A nanobody for the DUF4253 domain-containing protein of Actinomycetaceae

The site on this target, a DUF4253 domain-containing protein from Actinomycetaceae, poses a mixed chemical problem. Its strands present leucines and tryptophans that reward greasy contact, yet acidic residues run among them and an arginine sits close by. Beside the strands lies a proline-rich loop with little side-chain charge to grip. A binder must cover the greasy surface without burying charge unpaired. The binder here is a nanobody of 112 residues. Every structure and every outcome below is computed by a model, not measured, so whether any of these designs really binds is unknown.

Target sequence: MVSLKGDTMTPSVTTPLRPPLYSTYGWTERLGILDLLTPFFLSCPDSSDFVRFEGLGATEAEALLEIMPADALLDQQNNGPYLCELLRLAVERPGVTLSGYRIAPPRWDERISVDGVSIPQAPDLPEAIPSDPLVLYKWPKLRALLALNSAIGEPDELLALPLEGGGYGWWIWWD

Starting nanobody: EVQLVESGGGLVQAGGSLRLSCVASGITSRLRVAAWYRQPPGNERDWVATISARGRDYADSVKGRFTVSRDNAKNTLYLQMNSLEPEDTATYYCWDQKRKIWGQGTLVTVSS

Computed backbone of the complex, before any changes:
Amino acid sequence: MVSLKGDTMTPSVTTPLRPPLYSTYGWTERLGILDLLTPFFLSCPDSSDFVRFEGLGATEAEALLEIMPADALLDQQNNGPYLCELLRLAVERPGVTLSGYRIAPPRWDERISVDGVSIPQAPDLPEAIPSDPLVLYKWPKLRALLALNSAIGEPDELLALPLEGGGYGWWIWWD
Amino acid sequence: EVQLVESGGGLVQAGGSLRLSCVASGITSRLRVAAWYRQPPGNERDWVATISARGRDYADSVKGRFTVSRDNAKNTLYLQMNSLEPEDTATYYCWDQKRKIWGQGTLVTVSS
Repeated sequence: MVSLKGDTMTPSVTTPLRPPLYSTYGWTERLGILDLLTPFFLSCPDSSDFVRFEGLGATEAEALLEIMPADALLDQQNNGPYLCELLRLAVERPGVTLSGYRIAPPRWDERISVDGVSIPQAPDLPEAIPSDPLVLYKWPKLRALLALNSAIGEPDELLALPLEGGGYGWWIWWD
Repeated sequence: EVQLVESGGGLVQAGGSLRLSCVASGITSRLRVAAWYRQPPGNERDWVATISARGRDYADSVKGRFTVSRDNAKNTLYLQMNSLEPEDTATYYCWDQKRKIWGQGTLVTVSS
């Protein structure tokens, strides 16, 4: 407990009502994950207990694979793949970026979730065509080629995403 | 049952504007990836515009003239069409990717 003298008192750290989800409360800050994600947050991480990030690349994905608790690497955004599968995808394929959110302590469900991935076109992948209304039928082949084996059913969004420099890549997102 | 119902079509002179609406009913979750297509008389259905959580994209033939938008509270997709040309004459359809359903269509006729 930290107490300030004079005209203010620092409140005591509150004890959560439930066991924490993956590690002791504050693990996302204590393990350096908050600092790693800071450049990618869309709003100040102190502004809410739920803050989104975008644009995580290979460097950050590799770091997260090394430092995250084992159970946290098996996190799933509903029917999406394990977090570790998405992190490995970002490490292995040039230009892949990840989006998601952090749930902050003192919430018992403190977590890092990845719910979206942006994948540049590559010769081994089906072509991402913005005009194709039947693009979801390409999902089984994409899932296999991307090794997203833990994903269940179809993603909530699958579409062609315009790339900087021209052309299209894939956007995949789970609600 | 989920249905998509387009409205706002009609006859308009070249250079004019129209706003199409597509109302989704019977859904328990939001529209996510939604799109507009059009089928000119005697031709195949062509892509016009797509909206998703990541943004908006347009066919080259309509860029700068058409704008797709969405009101999530109303589960309604919009297509604002400006500077209309006779070549824009078509039946316009909305498409919900996740549910794989089309609306019934709304006819737009652009006279010269």

Numbering runs sequentially along each chain, not by an antibody scheme. In the starting design, the binder's framework residues Tyr37, Trp47 and Trp102 cover the target's loop around Pro130, Ser131 and Pro133, joined by Trp95 of CDR3. CDR1 and CDR2 lie over the strands, near target residues Glu157, Leu159, Trp171 and Trp173. The rest of CDR3 reaches the acidic stretch from Glu154 to Asp156. Each round mutates the incumbent, the best predicted design so far.

Round 1. The mutation is Ala53 to Arg, in CDR2. It is a better predicted binder than the starting design and becomes the incumbent. Ala53 offers the target only a backbone hydrogen bond to Glu157. Arg53 keeps that bond and adds side-chain packing on Arg52 and Trp173 of the target. The longer side chain probably helps by covering more of the tryptophan, even though it brings a positive charge close to Arg52.

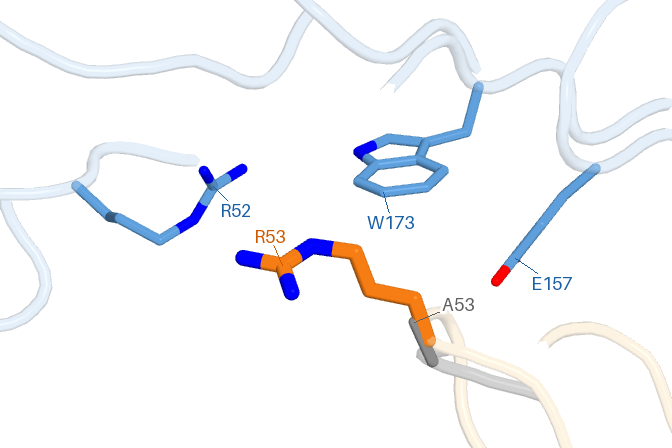
Ala53 to Arg, with the old side chain in gray, the new one in orange and target residues Arg52, Glu157 and Trp173 in blue. Only one of the repeated predictions is pictured each time, with dashes for its possible hydrogen bonds; the discussion ignores those that don't recur across predictions.

Round 2. The mutation is Ser52 to Gln, next door in CDR2. This is a far poorer predicted binder, and the incumbent stays. Ser52 only grazes target residues Glu157 and Leu159, whereas Gln52 packs on Leu159. Elsewhere, the binder's Arg53 loses its backbone hydrogen bond to Glu157, and Lys100 no longer packs on Tyr137. A plausible reading is that the bulkier residue disturbs its surroundings by more than its new contact repays.

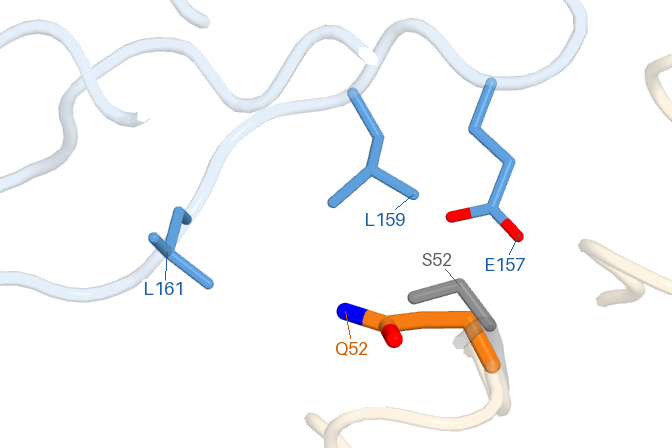
Ser52 to Gln, beside target residues Glu157, Leu159 and Leu161.

Round 3. The mutation is Arg32 to Lys, in CDR1. The result is a better predicted binder, and Lys32 is carried forward. Arg32 packs on the target's Trp173 and forms a salt bridge with Asp175. Lys32 keeps both contacts, adds a salt bridge with Asp156, and also packs on Glu157 and Asp175. A positive charge suits this acidic corner, but both residues carry one, so the second salt bridge is only a tentative explanation for the gain.

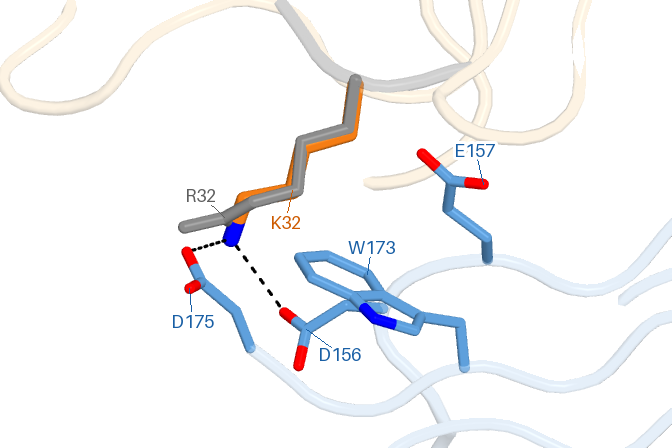
Arg32 to Lys, near target residues Asp156, Glu157, Trp173 and Asp175.

Round 4. The mutation is Lys98 to Ala, in CDR3. As a predicted binder it is about level with the incumbent, which stays. Lys98 packs on the target's Asp156 and forms a salt bridge with it; Ala98 makes no lasting contact with the target at all. Losing an apparently good charge pair at so little predicted cost suggests that this salt bridge contributes little, perhaps because pairing the charges only repays what it costs to strip them of water.

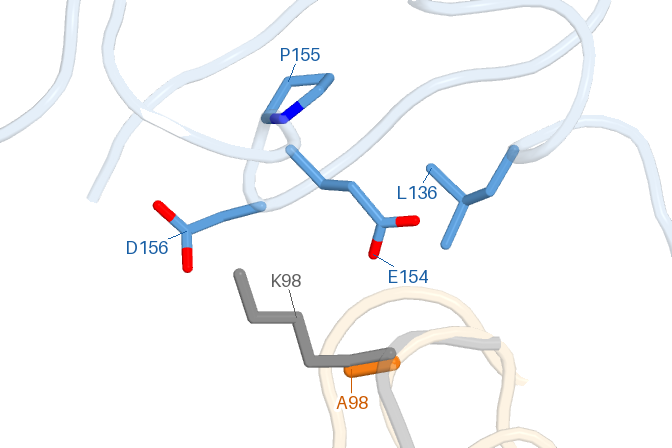
Lys98 to Ala, with target residues Leu136, Glu154, Pro155 and Asp156.

Round 5. The mutation is Gln97 to Ile, also in CDR3. It is neither clearly better nor clearly poorer as a predicted binder, so the incumbent stays. Gln97 packs on the target's Leu136, and its side chain hydrogen-bonds to the backbone of Leu158. Ile97 gives up both and packs on Leu159, where the binder's Thr50 now packs too. Lys32 and Lys98 each lose their salt bridge with Asp156. Greasy contact gained may roughly offset polar contact lost.

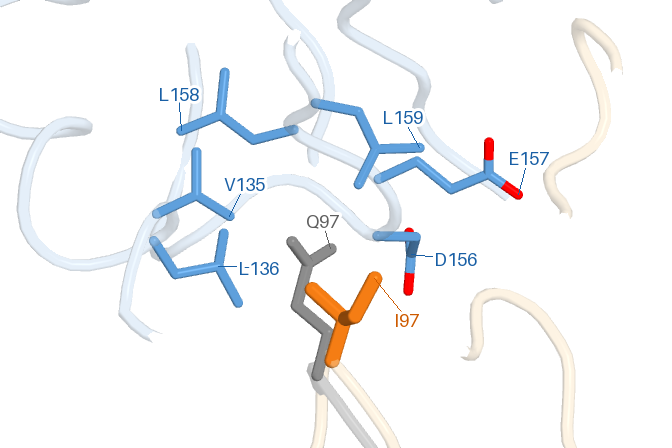
Gln97 to Ile, among target residues Val135, Leu136, Asp156, Glu157, Leu158 and Leu159.

Round 6. Two mutations come together: Arg54 to Ala in CDR2 and Lys100 to Glu in CDR3. The pair is about equal to the incumbent as a predicted binder and is not carried forward. Arg54 packs on Leu161 and Trp171 of the target; Ala54 keeps only Trp171. Lys100 has a salt bridge with Glu154 and packs on Leu136 and Tyr137, while Glu100 merely skims those last two. Arg53 gains packing on Glu157. The contact losses look larger than the outcome, and the contacts do not explain why.

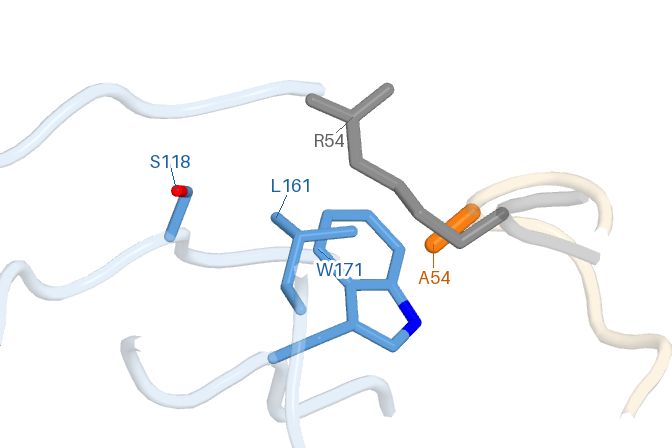
Arg54 to Ala, facing target residues Ser118, Leu161 and Trp171.

Round 7. The mutation is Ser52 to Tyr, in CDR2. It is a poorer predicted binder, and the incumbent stays. Tyr52 packs on four target residues, Glu157, Leu159, Leu161 and Trp171, where Ser52 has only slight contact with the first two. Meanwhile Arg54 loses its packing on Leu161 and Lys98 its packing on Asp156. The large aromatic ring seems to displace neighbors, so its own richer contacts do not amount to a predicted gain.

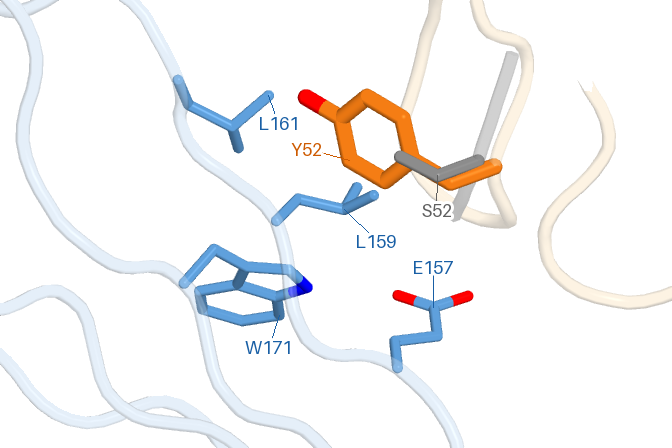
Ser52 to Tyr, against target residues Glu157, Leu159, Leu161 and Trp171.

Round 8. The mutation is Lys32 to Ser, in CDR1. The change leaves the predicted binder about where it was, and Lys32 stays in the incumbent. Lys32 has salt bridges with the target's Asp156 and Asp175 and packs on Glu157, Trp173 and Asp175. Ser32 keeps only Glu157, through packing and a hydrogen bond. The small polar residue may manage here because it leaves no charge of its own to satisfy, which also cautions against crediting the salt bridges too heavily.

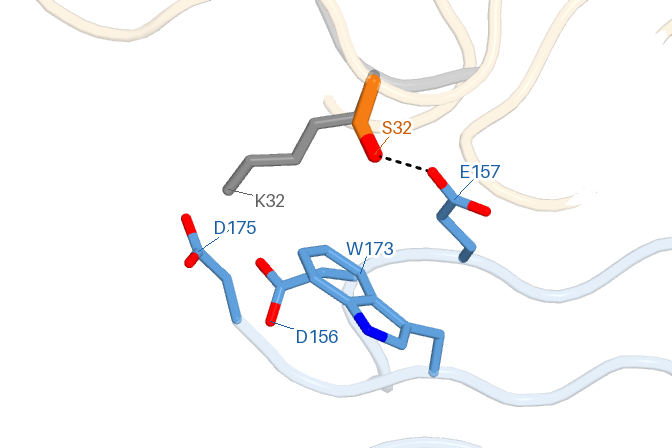
Lys32 to Ser, near target residues Asp156, Glu157, Trp173 and Asp175.

Round 9. Two mutations are made, Ser52 to Asp in CDR2 and Lys100 to Asn in CDR3. Together they give a far poorer predicted binder, and the incumbent stays. Neither new side chain is placed reliably by the model, so no new contacts can be read. What is known is the old state: Ser52 touching Glu157 and Leu159 lightly, and Lys100 paired with Glu154. Asp52 would put a negative charge near Glu157, a possible source of trouble, but the two mutations cannot be separated.

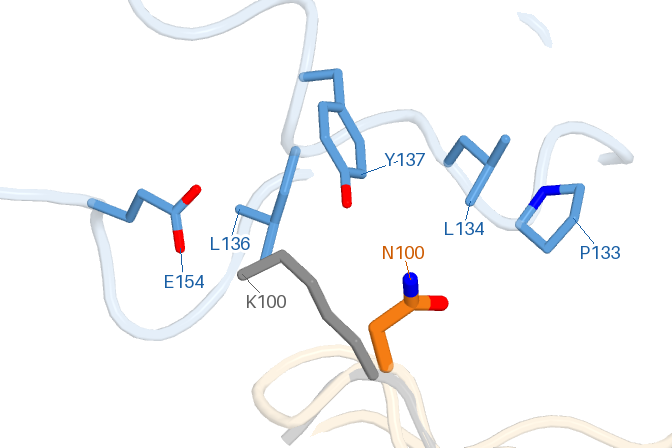
Lys100 to Asn, laid onto the earlier design's pose, with target residues Pro133, Leu134, Leu136, Tyr137 and Glu154.

Round 10. Two CDR3 mutations are combined, Gln97 to Trp and Lys100 to Val. This is a far poorer predicted binder than the incumbent, which stays. Gln97 starts with packing on Leu136 and a side-chain hydrogen bond to the backbone of Leu158; Lys100 starts with its salt bridge to Glu154. The model gives no trustworthy position for either replacement. Trp97 is much larger than Gln97 and may not fit, but nothing here isolates it from Val100.

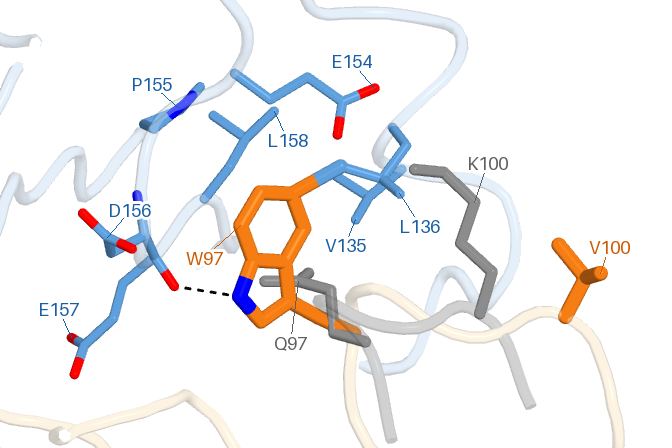
Gln97 to Trp and Lys100 to Val, around target residues Val135, Leu136, Glu154, Pro155, Asp156, Glu157 and Leu158.

Round 11. The two mutations are Val33 to Gly in CDR1 and Lys100 to Glu in CDR3. The pair is a better predicted binder and becomes the incumbent. Val33 packs on Glu157 and Leu159; Gly33 instead makes a backbone hydrogen bond to Glu157. Glu100 loses the salt bridge with Glu154 but still packs on Leu136. Arg53 now packs on Trp171, and Gln97 on Leu159. With no side chain at position 33, neighbors may settle closer, though the gain belongs to the pair.

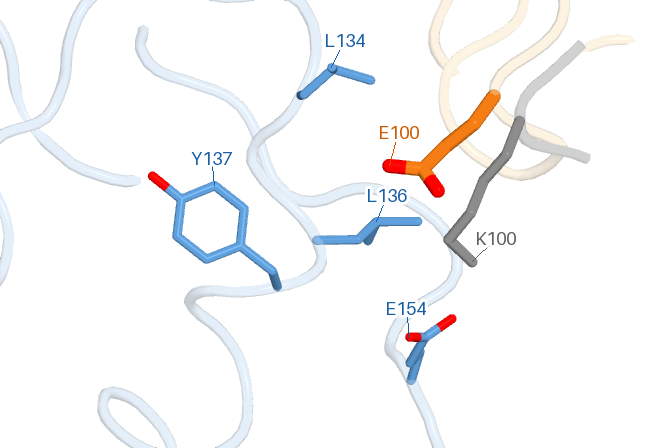
Lys100 to Glu, with target residues Leu134, Leu136, Tyr137 and Glu154.

Round 12. Three mutations arrive at once: Ala34 to Met in CDR1, Arg54 to Ala in CDR2 and Gln97 to Ile in CDR3. The trio is a better predicted binder and is carried forward. Position 34 has no lasting target contact before or after. Ala54 gives up a hydrogen bond to Ser118 and packing on Leu161, keeping Trp171. Ile97 trades polar contact with Leu158 for packing on Leu159, which Ser52 now also packs on. Lys98 gains Leu136 and Pro155. A greasier fit over the leucines is a likely contributor, but no single mutation earns the credit.

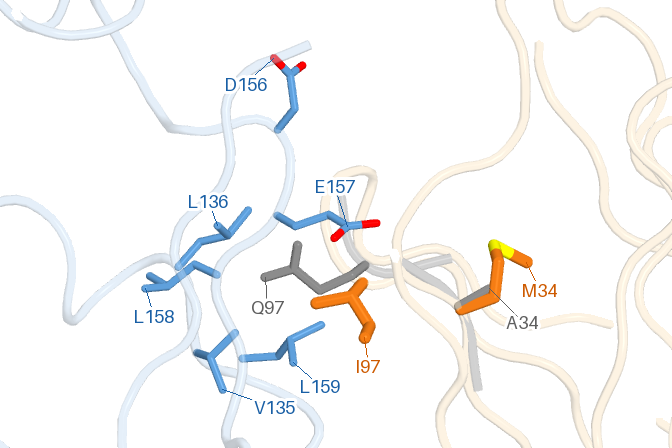
Gln97 to Ile and Ala34 to Met, with target residues Val135, Leu136, Asp156, Glu157, Leu158 and Leu159.

Round 13. The three mutations are Gly33 to Leu in CDR1, with Arg53 to Tyr and Asp57 to Glu in CDR2. They make a far poorer predicted binder, and the incumbent stays. Leu33 packs on Glu157 and Leu159 but loses the backbone hydrogen bond to Glu157. Tyr53 gains a hydrogen bond to Arg52 and loses Trp171. Glu57 loses Tyr168, which Asp57 both packs on and hydrogen-bonds. Lys32 also loses its contacts with Asp156 and Trp173. Added bulk at position 33 may be pushing Lys32 away, but the shares of blame are unknown.

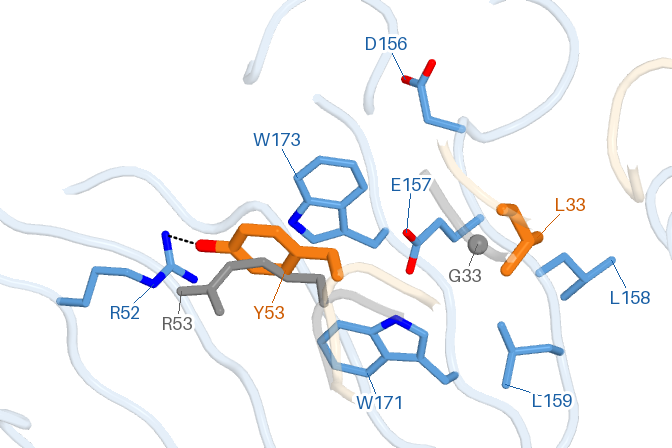
Arg53 to Tyr and Gly33 to Leu, with target residues Arg52, Asp156, Glu157, Leu158, Leu159, Trp171 and Trp173.

Round 14. Three mutations are combined: Arg53 to Tyr in CDR2, and Trp95 to Ile and Glu100 to Val in CDR3. The outcome is a poorer predicted binder, and the incumbent stays. Tyr53 keeps all of Arg53's packing and its backbone bond, and adds a hydrogen bond to Arg52. Trp95 packs on Pro133 and Leu134 and hydrogen-bonds to the backbone of Pro133; Ile95, which has no polar side-chain group, hardly meets Pro133. Val100 shifts from Leu136 to Leu134. The loss at position 95 is the likeliest cause, though it is not isolated.

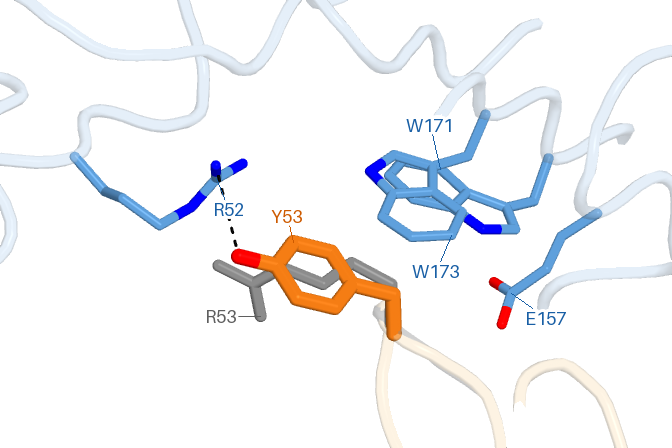
Arg53 to Tyr, near target residues Arg52, Glu157, Trp171 and Trp173.

Round 15. The two mutations are Ser52 to Ile in CDR2 and Lys98 to Asn in CDR3. Together they are a far poorer predicted binder, and the incumbent stays. Ser52 packs on Leu159, while Lys98 packs on Leu136, Pro155 and Asp156 and has a salt bridge with Asp156. Neither replacement can be placed with confidence, so the contacts do not explain the drop. Bulk at position 52 is one suspect, but the two changes cannot be told apart.

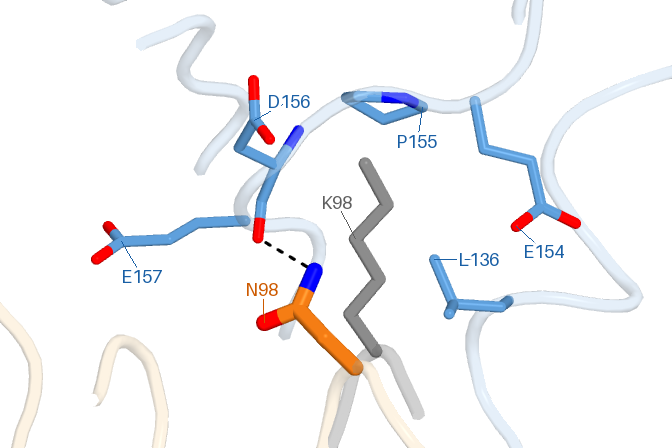
Lys98 to Asn, beside target residues Leu136, Glu154, Pro155, Asp156 and Glu157.

The best design overall is therefore the one from round 12, a far better predicted binder than the starting nanobody. It carries Arg32 to Lys, Val33 to Gly, Ala34 to Met, Ala53 to Arg, Arg54 to Ala, Gln97 to Ile and Lys100 to Glu.

Final nanobody: EVQLVESGGGLVQAGGSLRLSCVASGITSRLKGMAWYRQPPGNERDWVATISRAGRDYADSVKGRFTVSRDNAKNTLYLQMNSLEPEDTATYYCWDIKREIWGQGTLVTVSS

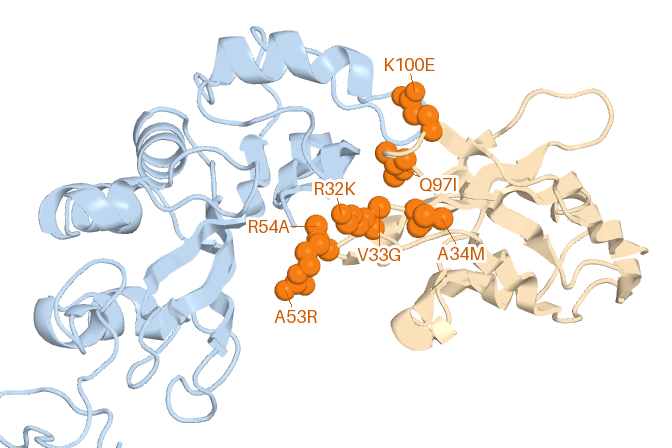
The whole final complex, with the target in pale blue, the binder in pale orange and the side chains that differ from the start as orange spheres.

What this target wants from a binder, as far as the predictions go, is aromatic cover on the proline loop and a close, mostly greasy fit over the strands. Tyr37, Trp47, Trp95 and Trp102 hold the loop around Pro133. Only Trp95 was ever varied, and the predictions favor keeping it, with the caution that its replacement came with two other changes.

Over the strands, the predictions favor a small residue at position 52. Serine outdoes all four replacements tried, two of them tested alone, although size does not rank them neatly, since Gln fares worse than Tyr. Glycine at 33 and a long arginine at 53 are also favored; Arg53 is supported by a single mutation, Gly33 only by combinations. Ala54 and Ile97 appear in the best design, yet Ile97 alone changes little, so their value may depend on context. Asp57, with its contacts to Tyr168, is best left alone until its change to Glu is tested singly.

Charge deserves less faith than the acidic surface suggests. Lysine is favored over arginine at 32, but serine does about as well there, and Lys98 can become alanine at little predicted cost. At position 100, glutamate is tolerated despite facing Glu154, while Asn and Val appear only in combinations that fare worse. The predictions advise against bulk at 52, and make tryptophan at 97 and leucine at 33 doubtful choices. They also warn against judging a mutation by its own new contacts: Tyr52 gains several and still makes a poorer predicted binder.